# Mutations in a minibinder against segregation and condensation protein B

The target was segregation and condensation protein B from Spirochaetota, or possibly one domain of it.

Target sequence: MSDAIRSLSEDARLLEVILFLENEPVSVEKFVKMTDLNEDEVMEALAEIEEYYDTYRHGMSLFENHGAFQFLPSADLHERLRSCYGRRVDRRLSRAAMETLSIVAYSQPITRREIDNIRGVSSDSIIRLLRDREYIKVVGRKDVPGHPCLYGTSRKFLFEFNLNSIAALPKLSEIDQERFEVNEEEA

Starting binder sequence: MKMTKKEKKKLKKKRRKIILQAMLDLAIDYYSDEEVLEYIKESWEDDDEEEYDFLLALYEEKKR

A model of the two together, with the target as the first chain:
Amino acid sequence: MSDAIRSLSEDARLLEVILFLENEPVSVEKFVKMTDLNEDEVMEALAEIEEYYDTYRHGMSLFENHGAFQFLPSADLHERLRSCYGRRVDRRLSRAAMETLSIVAYSQPITRREIDNIRGVSSDSIIRLLRDREYIKVVGRKDVPGHPCLYGTSRKFLFEFNLNSIAALPKLSEIDQERFEVNEEEA
Amino acid sequence: MKMTKKEKKKLKKKRRKIILQAMLDLAIDYYSDEEVLEYIKESWEDDDEEEYDFLLALYEEKKR
Repeated sequence: MSDAIRSLSEDARLLEVILFLENEPVSVEKFVKMTDLNEDEVMEALAEIEEYYDTYRHGMSLFENHGAFQFLPSADLHERLRSCYGRRVDRRLSRAAMETLSIVAYSQPITRREIDNIRGVSSDSIIRLLRDREYIKVVGRKDVPGHPCLYGTSRKFLFEFNLNSIAALPKLSEIDQERFEVNEEEA
Repeated sequence: MKMTKKEKKKLKKKRRKIILQAMLDLAIDYYSDEEVLEYIKESWEDDDEEEYDFLLALYEEKKR
């Protein structure tokens, strides 16, 4: 029987199925370890998949972040999918995590201590969660003793929230003014 | 020269409201109405009626 009716190469078909079966992003290194393909063959197959899925406007898109690849729903379907399920396809951030993400988004670049001061509680676990989910990243270090990390939003944040740049955030004039007016002080 | 305990509390409350506004503005565009209302209800469940009323008023204004 003929199995060769597809426009994707056999290598691309193999990676397509692996991407489908894996619920987490797959690195190029992991693809190489899982298959008989070398790094160049993996990259070529992934590029083929990306072009094929984009060209034919499939309901999923191939996303790459920090060298790992994953199928995610196409962004233009997020609103319709919300309507179909009554629940978000991806896990909702807790309110505390969403608040912390908002602080970073509107006050970046910002340190953990500054986040803690604004929140009034420790943010260590939430910052770790937001970094692991790749909503925030280290964007530099503050020039003060200790040189603490400065956090900012990632490209994943912009993509997921449908923003072309951070300048497209909803305007909150009170927050912009608050960033420059007052720091809470305690003895 | 030192801020009083009352003045510090007022500034914390003002800052909290700005954070809640920022959170709501992002969530409204990203999550469903039901999911956003669940965030707002957390203030009621924590017995913070002032915060709940503030968030609900903001939500209704943004949805108009």

All structures and outcomes described here were computed predictions, unverified by measurement.

Step 1. Once p.Tyr30Arg was adopted, the binder was predicted to bind more tightly. In the binder's first helix, Tyr30 had hydrogen-bonded to target Glu160 and rested against it and Phe161. Arginine kept that packing and formed a salt bridge with Glu160, which probably outweighed the like charge of target Arg82 nearby. This variant became the running best.

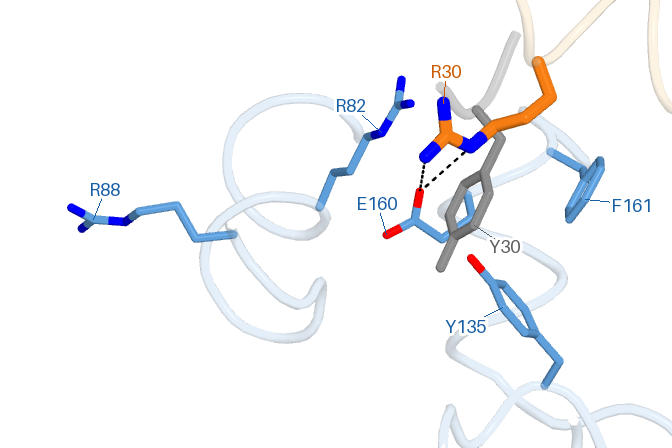
The p.Tyr30Arg site, with the old side chain gray, the new one orange, and target residues including Arg82, Glu160 and Phe161 blue. In every panel, a dashed line is a polar contact in that particular model; the text goes by what most predictions agree on, which may be fewer bonds.

Step 2. Where p.Phe54Tyr was made, predicted affinity was essentially preserved. Neither ring at this third-helix position made steady contact with the target, so the added hydroxyl had no apparent partner there. The mutation was not kept.

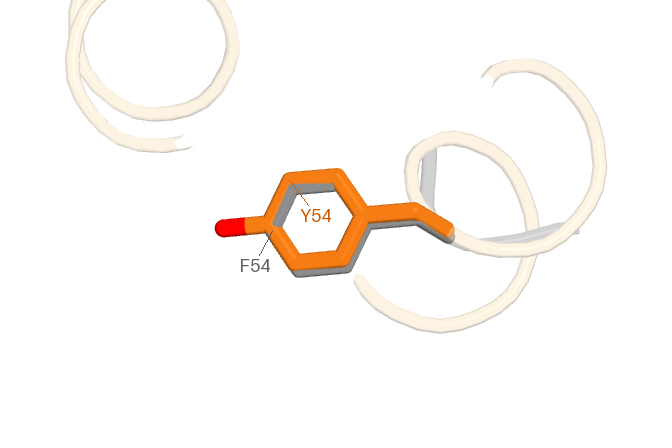
The p.Phe54Tyr site, with the old binder overlaid on the new pose and no target residue close enough to draw.

Step 3. p.Tyr39Val: a far worse binder in the model. From the second helix, Tyr39 had lain against target Arg92, Ser94, Arg95 and Met98, with hydrogen bonds to the Leu93 backbone and Arg95. Valine kept only the packing against the arginines, and the binder shifted. It was probably too short to cover this patch, and was discarded.

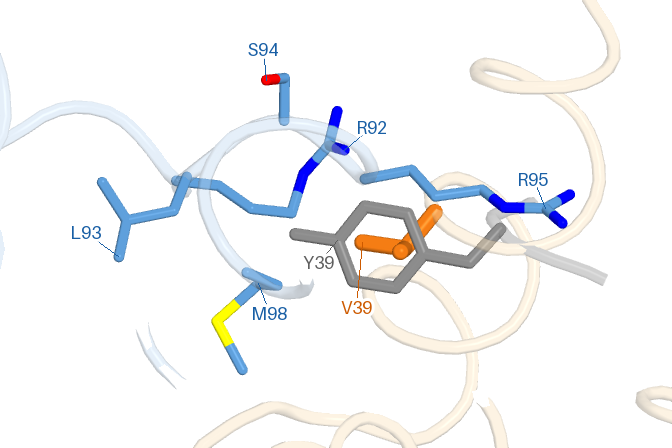
The p.Tyr39Val site with target Arg92, Leu93, Ser94, Arg95 and Met98.

Step 4. On this prediction, p.Met23Val made binding little different. In the first helix, valine gave up methionine's contacts with target Arg95 and Ser102 but still met Met98 and Glu99. A smaller hydrophobic side chain apparently sufficed. The running best retained Met23.

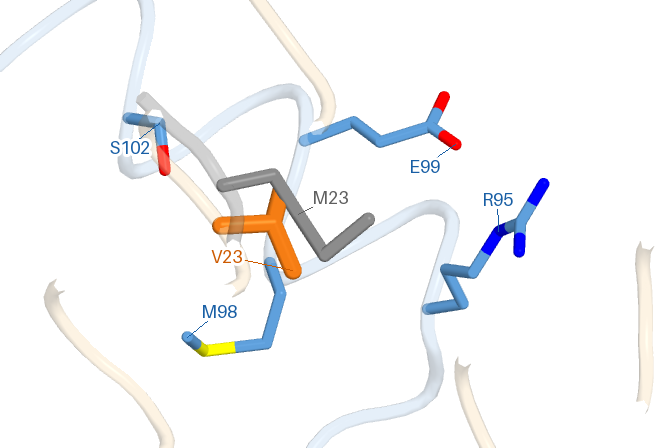
The p.Met23Val site with target Arg95, Met98, Glu99 and Ser102.

Step 5. Applied together, p.Lys14Asn, p.Arg15Lys and p.Tyr31Phe were predicted to be highly detrimental to binding. In the first helix, Asn14 reached target Arg179, but Lys15 lost arginine's packing against target Ile118. In the following loop, Phe31 kept target Met98 but lost Arg92 and the hydrogen bond to the Leu93 backbone, the latter presumably for want of a hydroxyl. No mutation could be blamed alone, and none was kept.

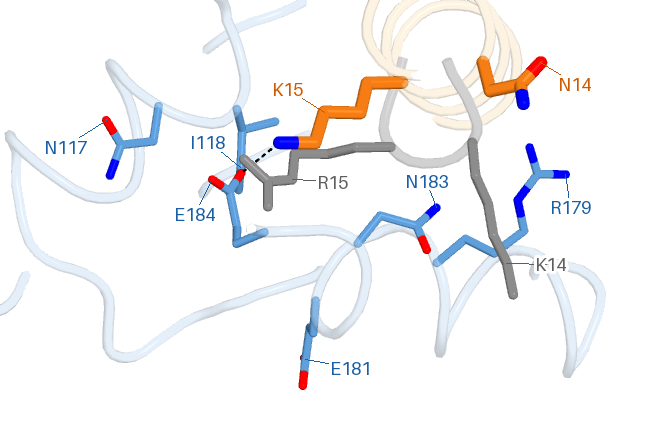
The p.Arg15Lys and p.Lys14Asn sites with target residues including Asn117, Ile118, Arg179 and Asn183.

Step 6. Once p.Lys17Glu, p.Gln21Asp and p.Met23Ala were introduced, the modelled binder bound far more loosely. All lay in the first helix, where position 17 had no steady target contact before or after. Asp21 lost glutamine's contact with target Leu172, Ala23 retained only target Glu99, and the binder moved. Shortening two contacting side chains together may have removed too much packing. The running best stood.

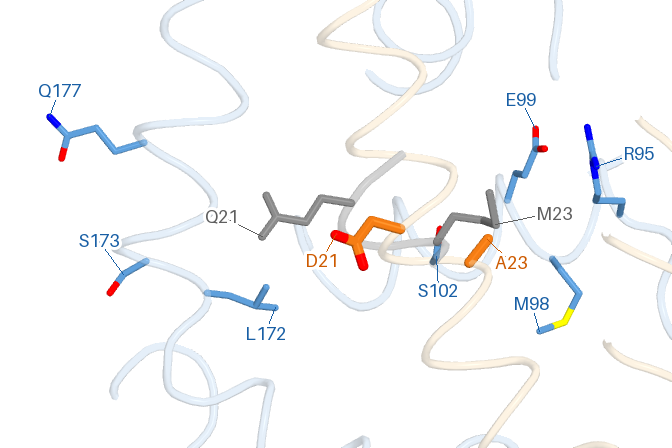
The p.Met23Ala and p.Gln21Asp sites with target residues including Met98, Glu99 and Leu172.

Step 7. Where p.Ala57Ser was made, computed affinity held about level. Neither alanine nor serine at this third-helix position engaged the target steadily, and Ala57 stayed.

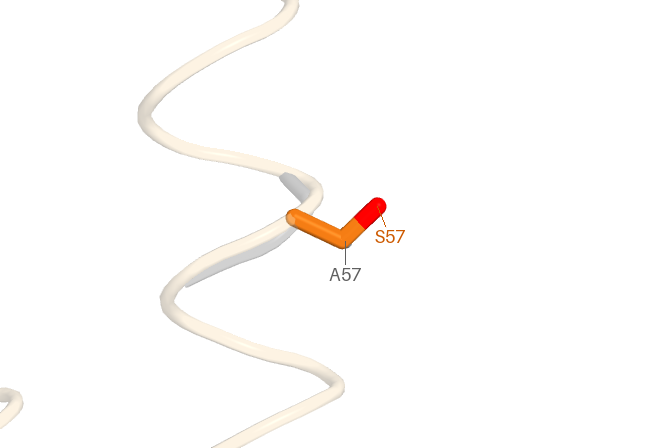
The p.Ala57Ser site, with the old binder superimposed on the new pose and no target residue within drawing range.

Step 8. p.Ser43Ala, p.Glu50Val and p.Phe54Asp: a much weaker predicted binder. In the second helix, Ala43 lost serine's hydrogen bond to target Arg95, although binder Asp46 gained a salt bridge to that arginine. Binder positions 50 and 54 remained off the interface. Having tolerated tyrosine, position 54 may have needed a ring to support the binder's fold, but this was not isolated. All three were dropped.

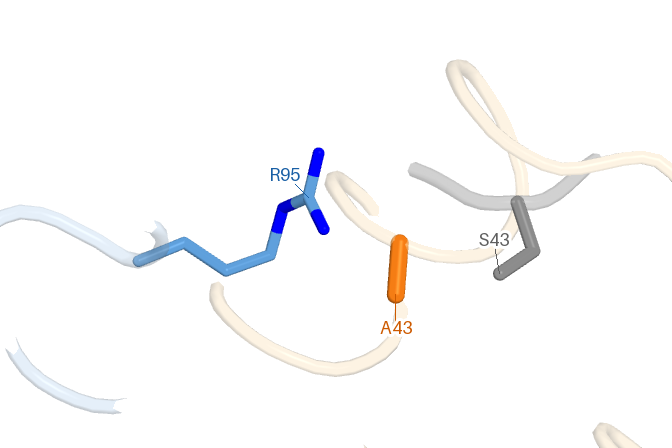
The p.Ser43Ala site with target Arg95.

Step 9. On this prediction, p.Lys14Ser, p.Glu38Asp and p.Tyr39Gln made binding much weaker. Ser14 gained a hydrogen bond to target Arg179, and second-helix Asp38 preserved the salt bridge with target Arg92. Gln39 kept tyrosine's hydrogen bonds but lost its packing against target Arg92, Ser94 and Met98. Together with step 3, this suggested that the ring's broad surface mattered, though the other mutations may have contributed. None was carried forward.

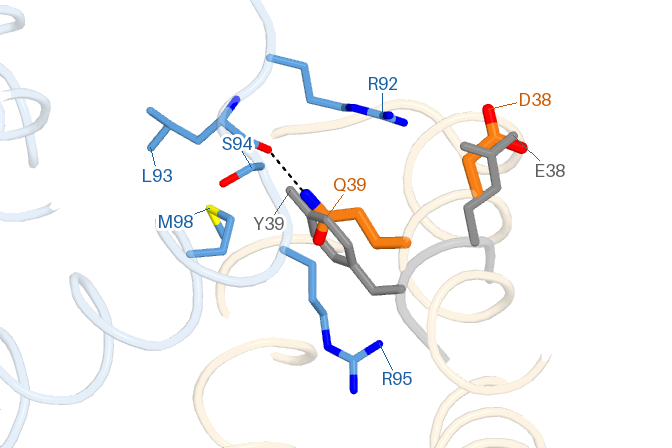
The p.Tyr39Gln and p.Glu38Asp sites with target Arg92, Leu93, Ser94, Arg95 and Met98.

Step 10. Applied to the running best, p.Lys10Ser was predicted to be roughly neutral for binding. This first-helix position had no steady target partner with either residue. Elsewhere, the salt bridge between binder Glu38 and target Arg92 disappeared at no evident cost. Lys10 was retained.

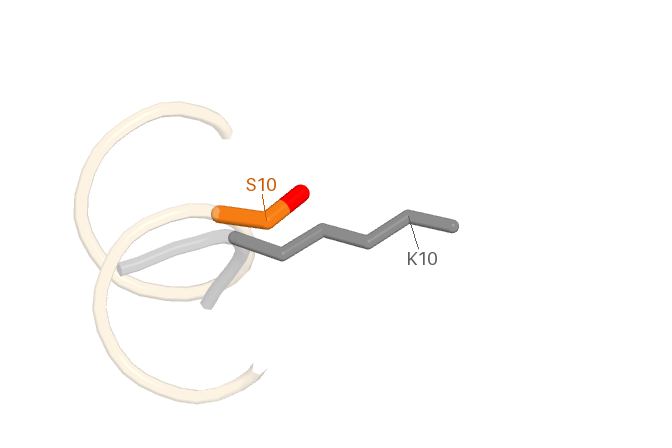
The p.Lys10Ser site, with the old binder overlaid on the new pose and no target residue near enough to show.

Step 11. Once p.Ile19Val, p.Leu20Val and p.Ile40Val were introduced, the binder was expected to bind far more loosely. In the first helix, Val19 still met target Glu99 and Ile103 but no longer reached Ile118. Val20 and second-helix Val40 lost their predecessors' glancing contacts, including those with target Arg95, and the binder changed position. Trimming three hydrophobic residues may have loosened both the interface and the binder's core. The set was discarded.

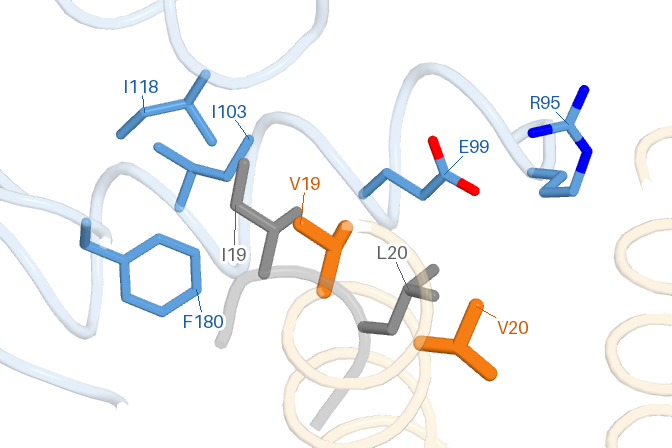
The p.Ile19Val and p.Leu20Val sites with target residues including Arg95, Glu99, Ile103 and Ile118.

Step 12. Where p.Met23Glu was made, predicted affinity fell sharply. The binder could not be placed reliably, so its new contacts were unknown. Methionine and valine had both sat against target Met98 and Glu99, where a carboxylate would probably be costly to bury and be repelled by Glu99. The running best kept Met23.

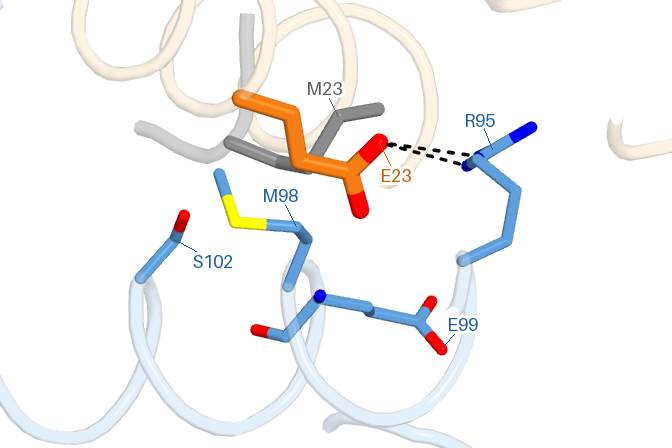
The p.Met23Glu site with target Arg95, Met98, Glu99 and Ser102.

Step 13. p.Ile18Val: no appreciable change in predicted binding. In the first helix, isoleucine had only grazed target Leu172, whereas valine settled against target Ile175 and Phe180. The contacts did not explain why this brought no gain, and the mutation was not kept.

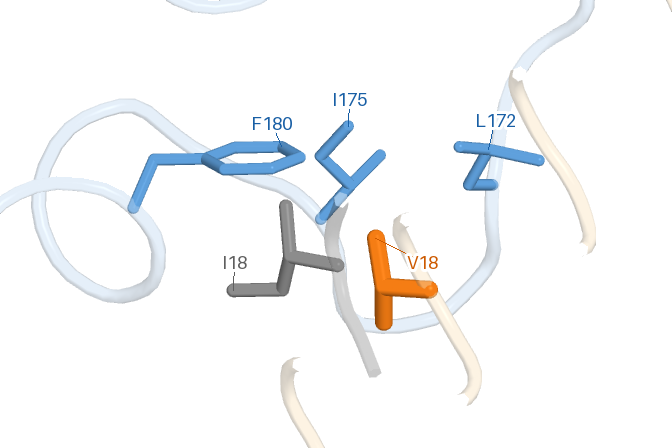
The p.Ile18Val site with target Leu172, Ile175 and Phe180.

Step 14. On this prediction, p.Asp29Leu made binding stronger. First-helix Asp29 had offered only a backbone hydrogen bond to target Asn162. Leucine preserved it and nestled against target Phe161, Leu163 and Pro170, a nonpolar patch that probably suited it better than a charged residue. Binder Leu26 also gained target Met98 and Leu101, although binder Arg15, Ile19 and Met23 gave up some contact. Leu29 joined Arg30 in the running best.

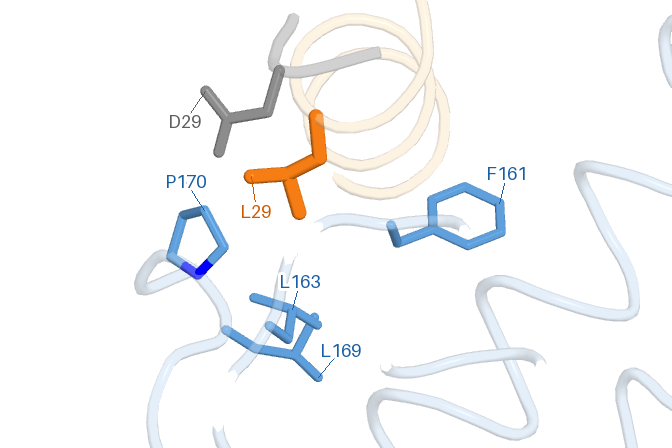
The p.Asp29Leu site with target Phe161, Leu163, Leu169 and Pro170.

Step 15. Applied together, p.Gln21Glu, p.Asp25Asn and p.Ala27Leu were predicted to be beneficial for binding. Along the first helix, Glu21 stayed against target Leu172 and added hydrogen bonds to the backbone and side chain of Ser173. Asn25 kept aspartate's hydrogen bond to target Tyr106 and its contact with Pro170. Leu27 packed against target Met98, which alanine had only brushed. Either the carboxylate's hydrogen bonds or the added nonpolar bulk could have helped, but neither was isolated. All three entered the running best.

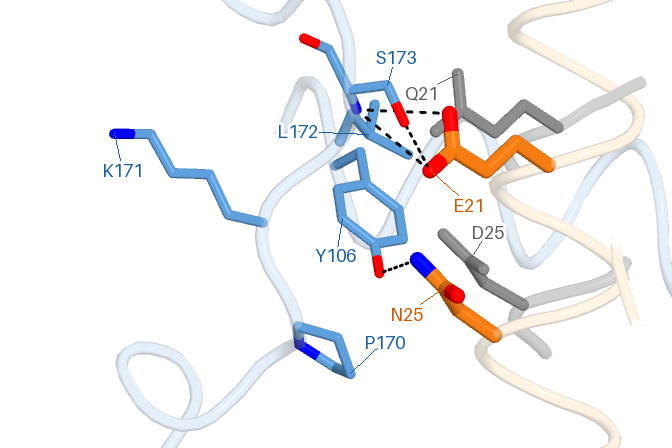
The p.Gln21Glu and p.Asp25Asn sites with target residues including Tyr106, Pro170, Leu172 and Ser173.

Step 16. Once p.Met3Leu, p.Met23Ala and p.Ser43Ile were introduced, the modelled binder bound more loosely. Position 3, in the binder's opening loop, made no steady target contact either way. Ala23 merely skimmed the target helix where methionine had packed, while Ile43 still leaned on target Arg95 but lost the backbone hydrogen bond to it. As in step 6, alanine may have been too small, though again it was not tested alone. The running best was unchanged.

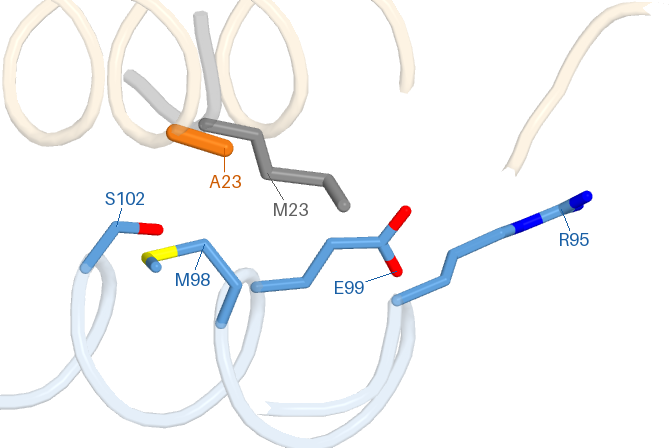
The p.Met23Ala site with target Arg95, Met98, Glu99 and Ser102.

Step 17. Where p.Arg16Lys was made, predicted affinity stayed about the same. Lysine preserved the salt bridge from the first helix to target Glu99, suggesting that either positive side chain served. Arg16 was retained.

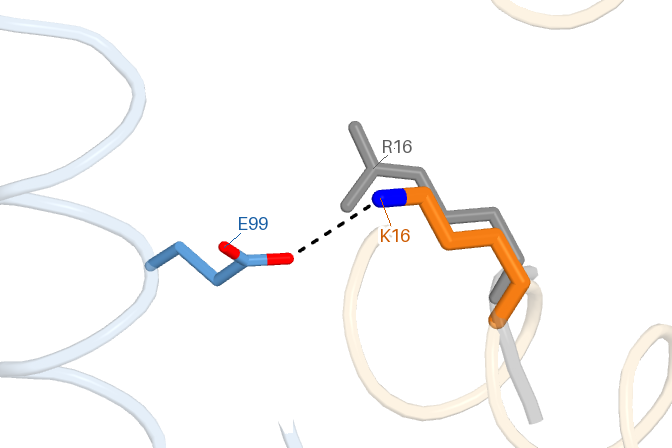
The p.Arg16Lys site with target Glu99.

The best design overall came from step 15 and carried p.Gln21Glu, p.Asp25Asn, p.Ala27Leu, p.Asp29Leu and p.Tyr30Arg. It was predicted to bind far better than the starting binder, and its interface was modelled with confidence.

Final binder sequence: MKMTKKEKKKLKKKRRKIILEAMLNLLILRYSDEEVLEYIKESWEDDDEEEYDFLLALYEEKKR

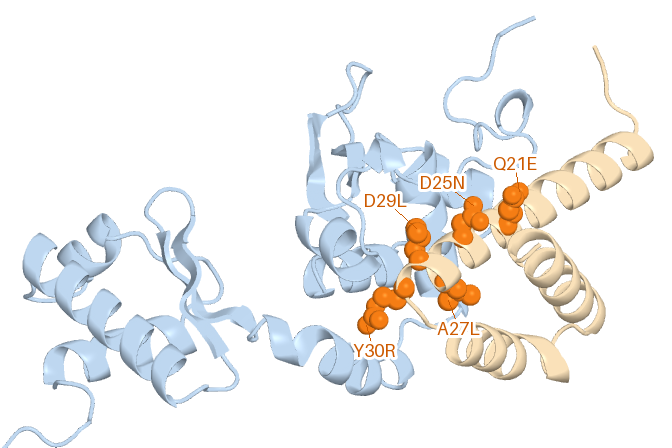
The whole final complex, with the target pale blue, the binder pale orange, and side chains that differ from the start as orange spheres.

The predictions favored a first helix with a hydrophobic face. Binder Ile19 lay against target Ile118 and Phe180, binder Met23 and Leu27 against target Met98, and binder Leu26 against target Met98, Leu101, Phe157 and Phe161. The gains traceable to single mutations were leucine at binder position 29, facing target Phe161, Leu163 and Pro170, and arginine at position 30, paired with target Glu160. Polar contacts completed this face: a positive residue at binder position 16 for target Glu99, and hydrogen-bonding residues at positions 21 and 25 for target Ser173 and Tyr106. On the second helix, the predictions favored keeping Tyr39 against the target loop from Arg92 to Ser94, while binder Glu42 and Asp47 paired with target Arg92 and Arg95.

The clearest things to avoid were a negative charge at binder position 23 and a small side chain such as valine in place of Tyr39. Alanine at binder position 23, trimming positions 19, 20 and 40, replacing Arg15, Tyr31 or Ser43, and aspartate at position 54 were disfavored only within combined mutations, so their individual costs to predicted binding remained uncertain.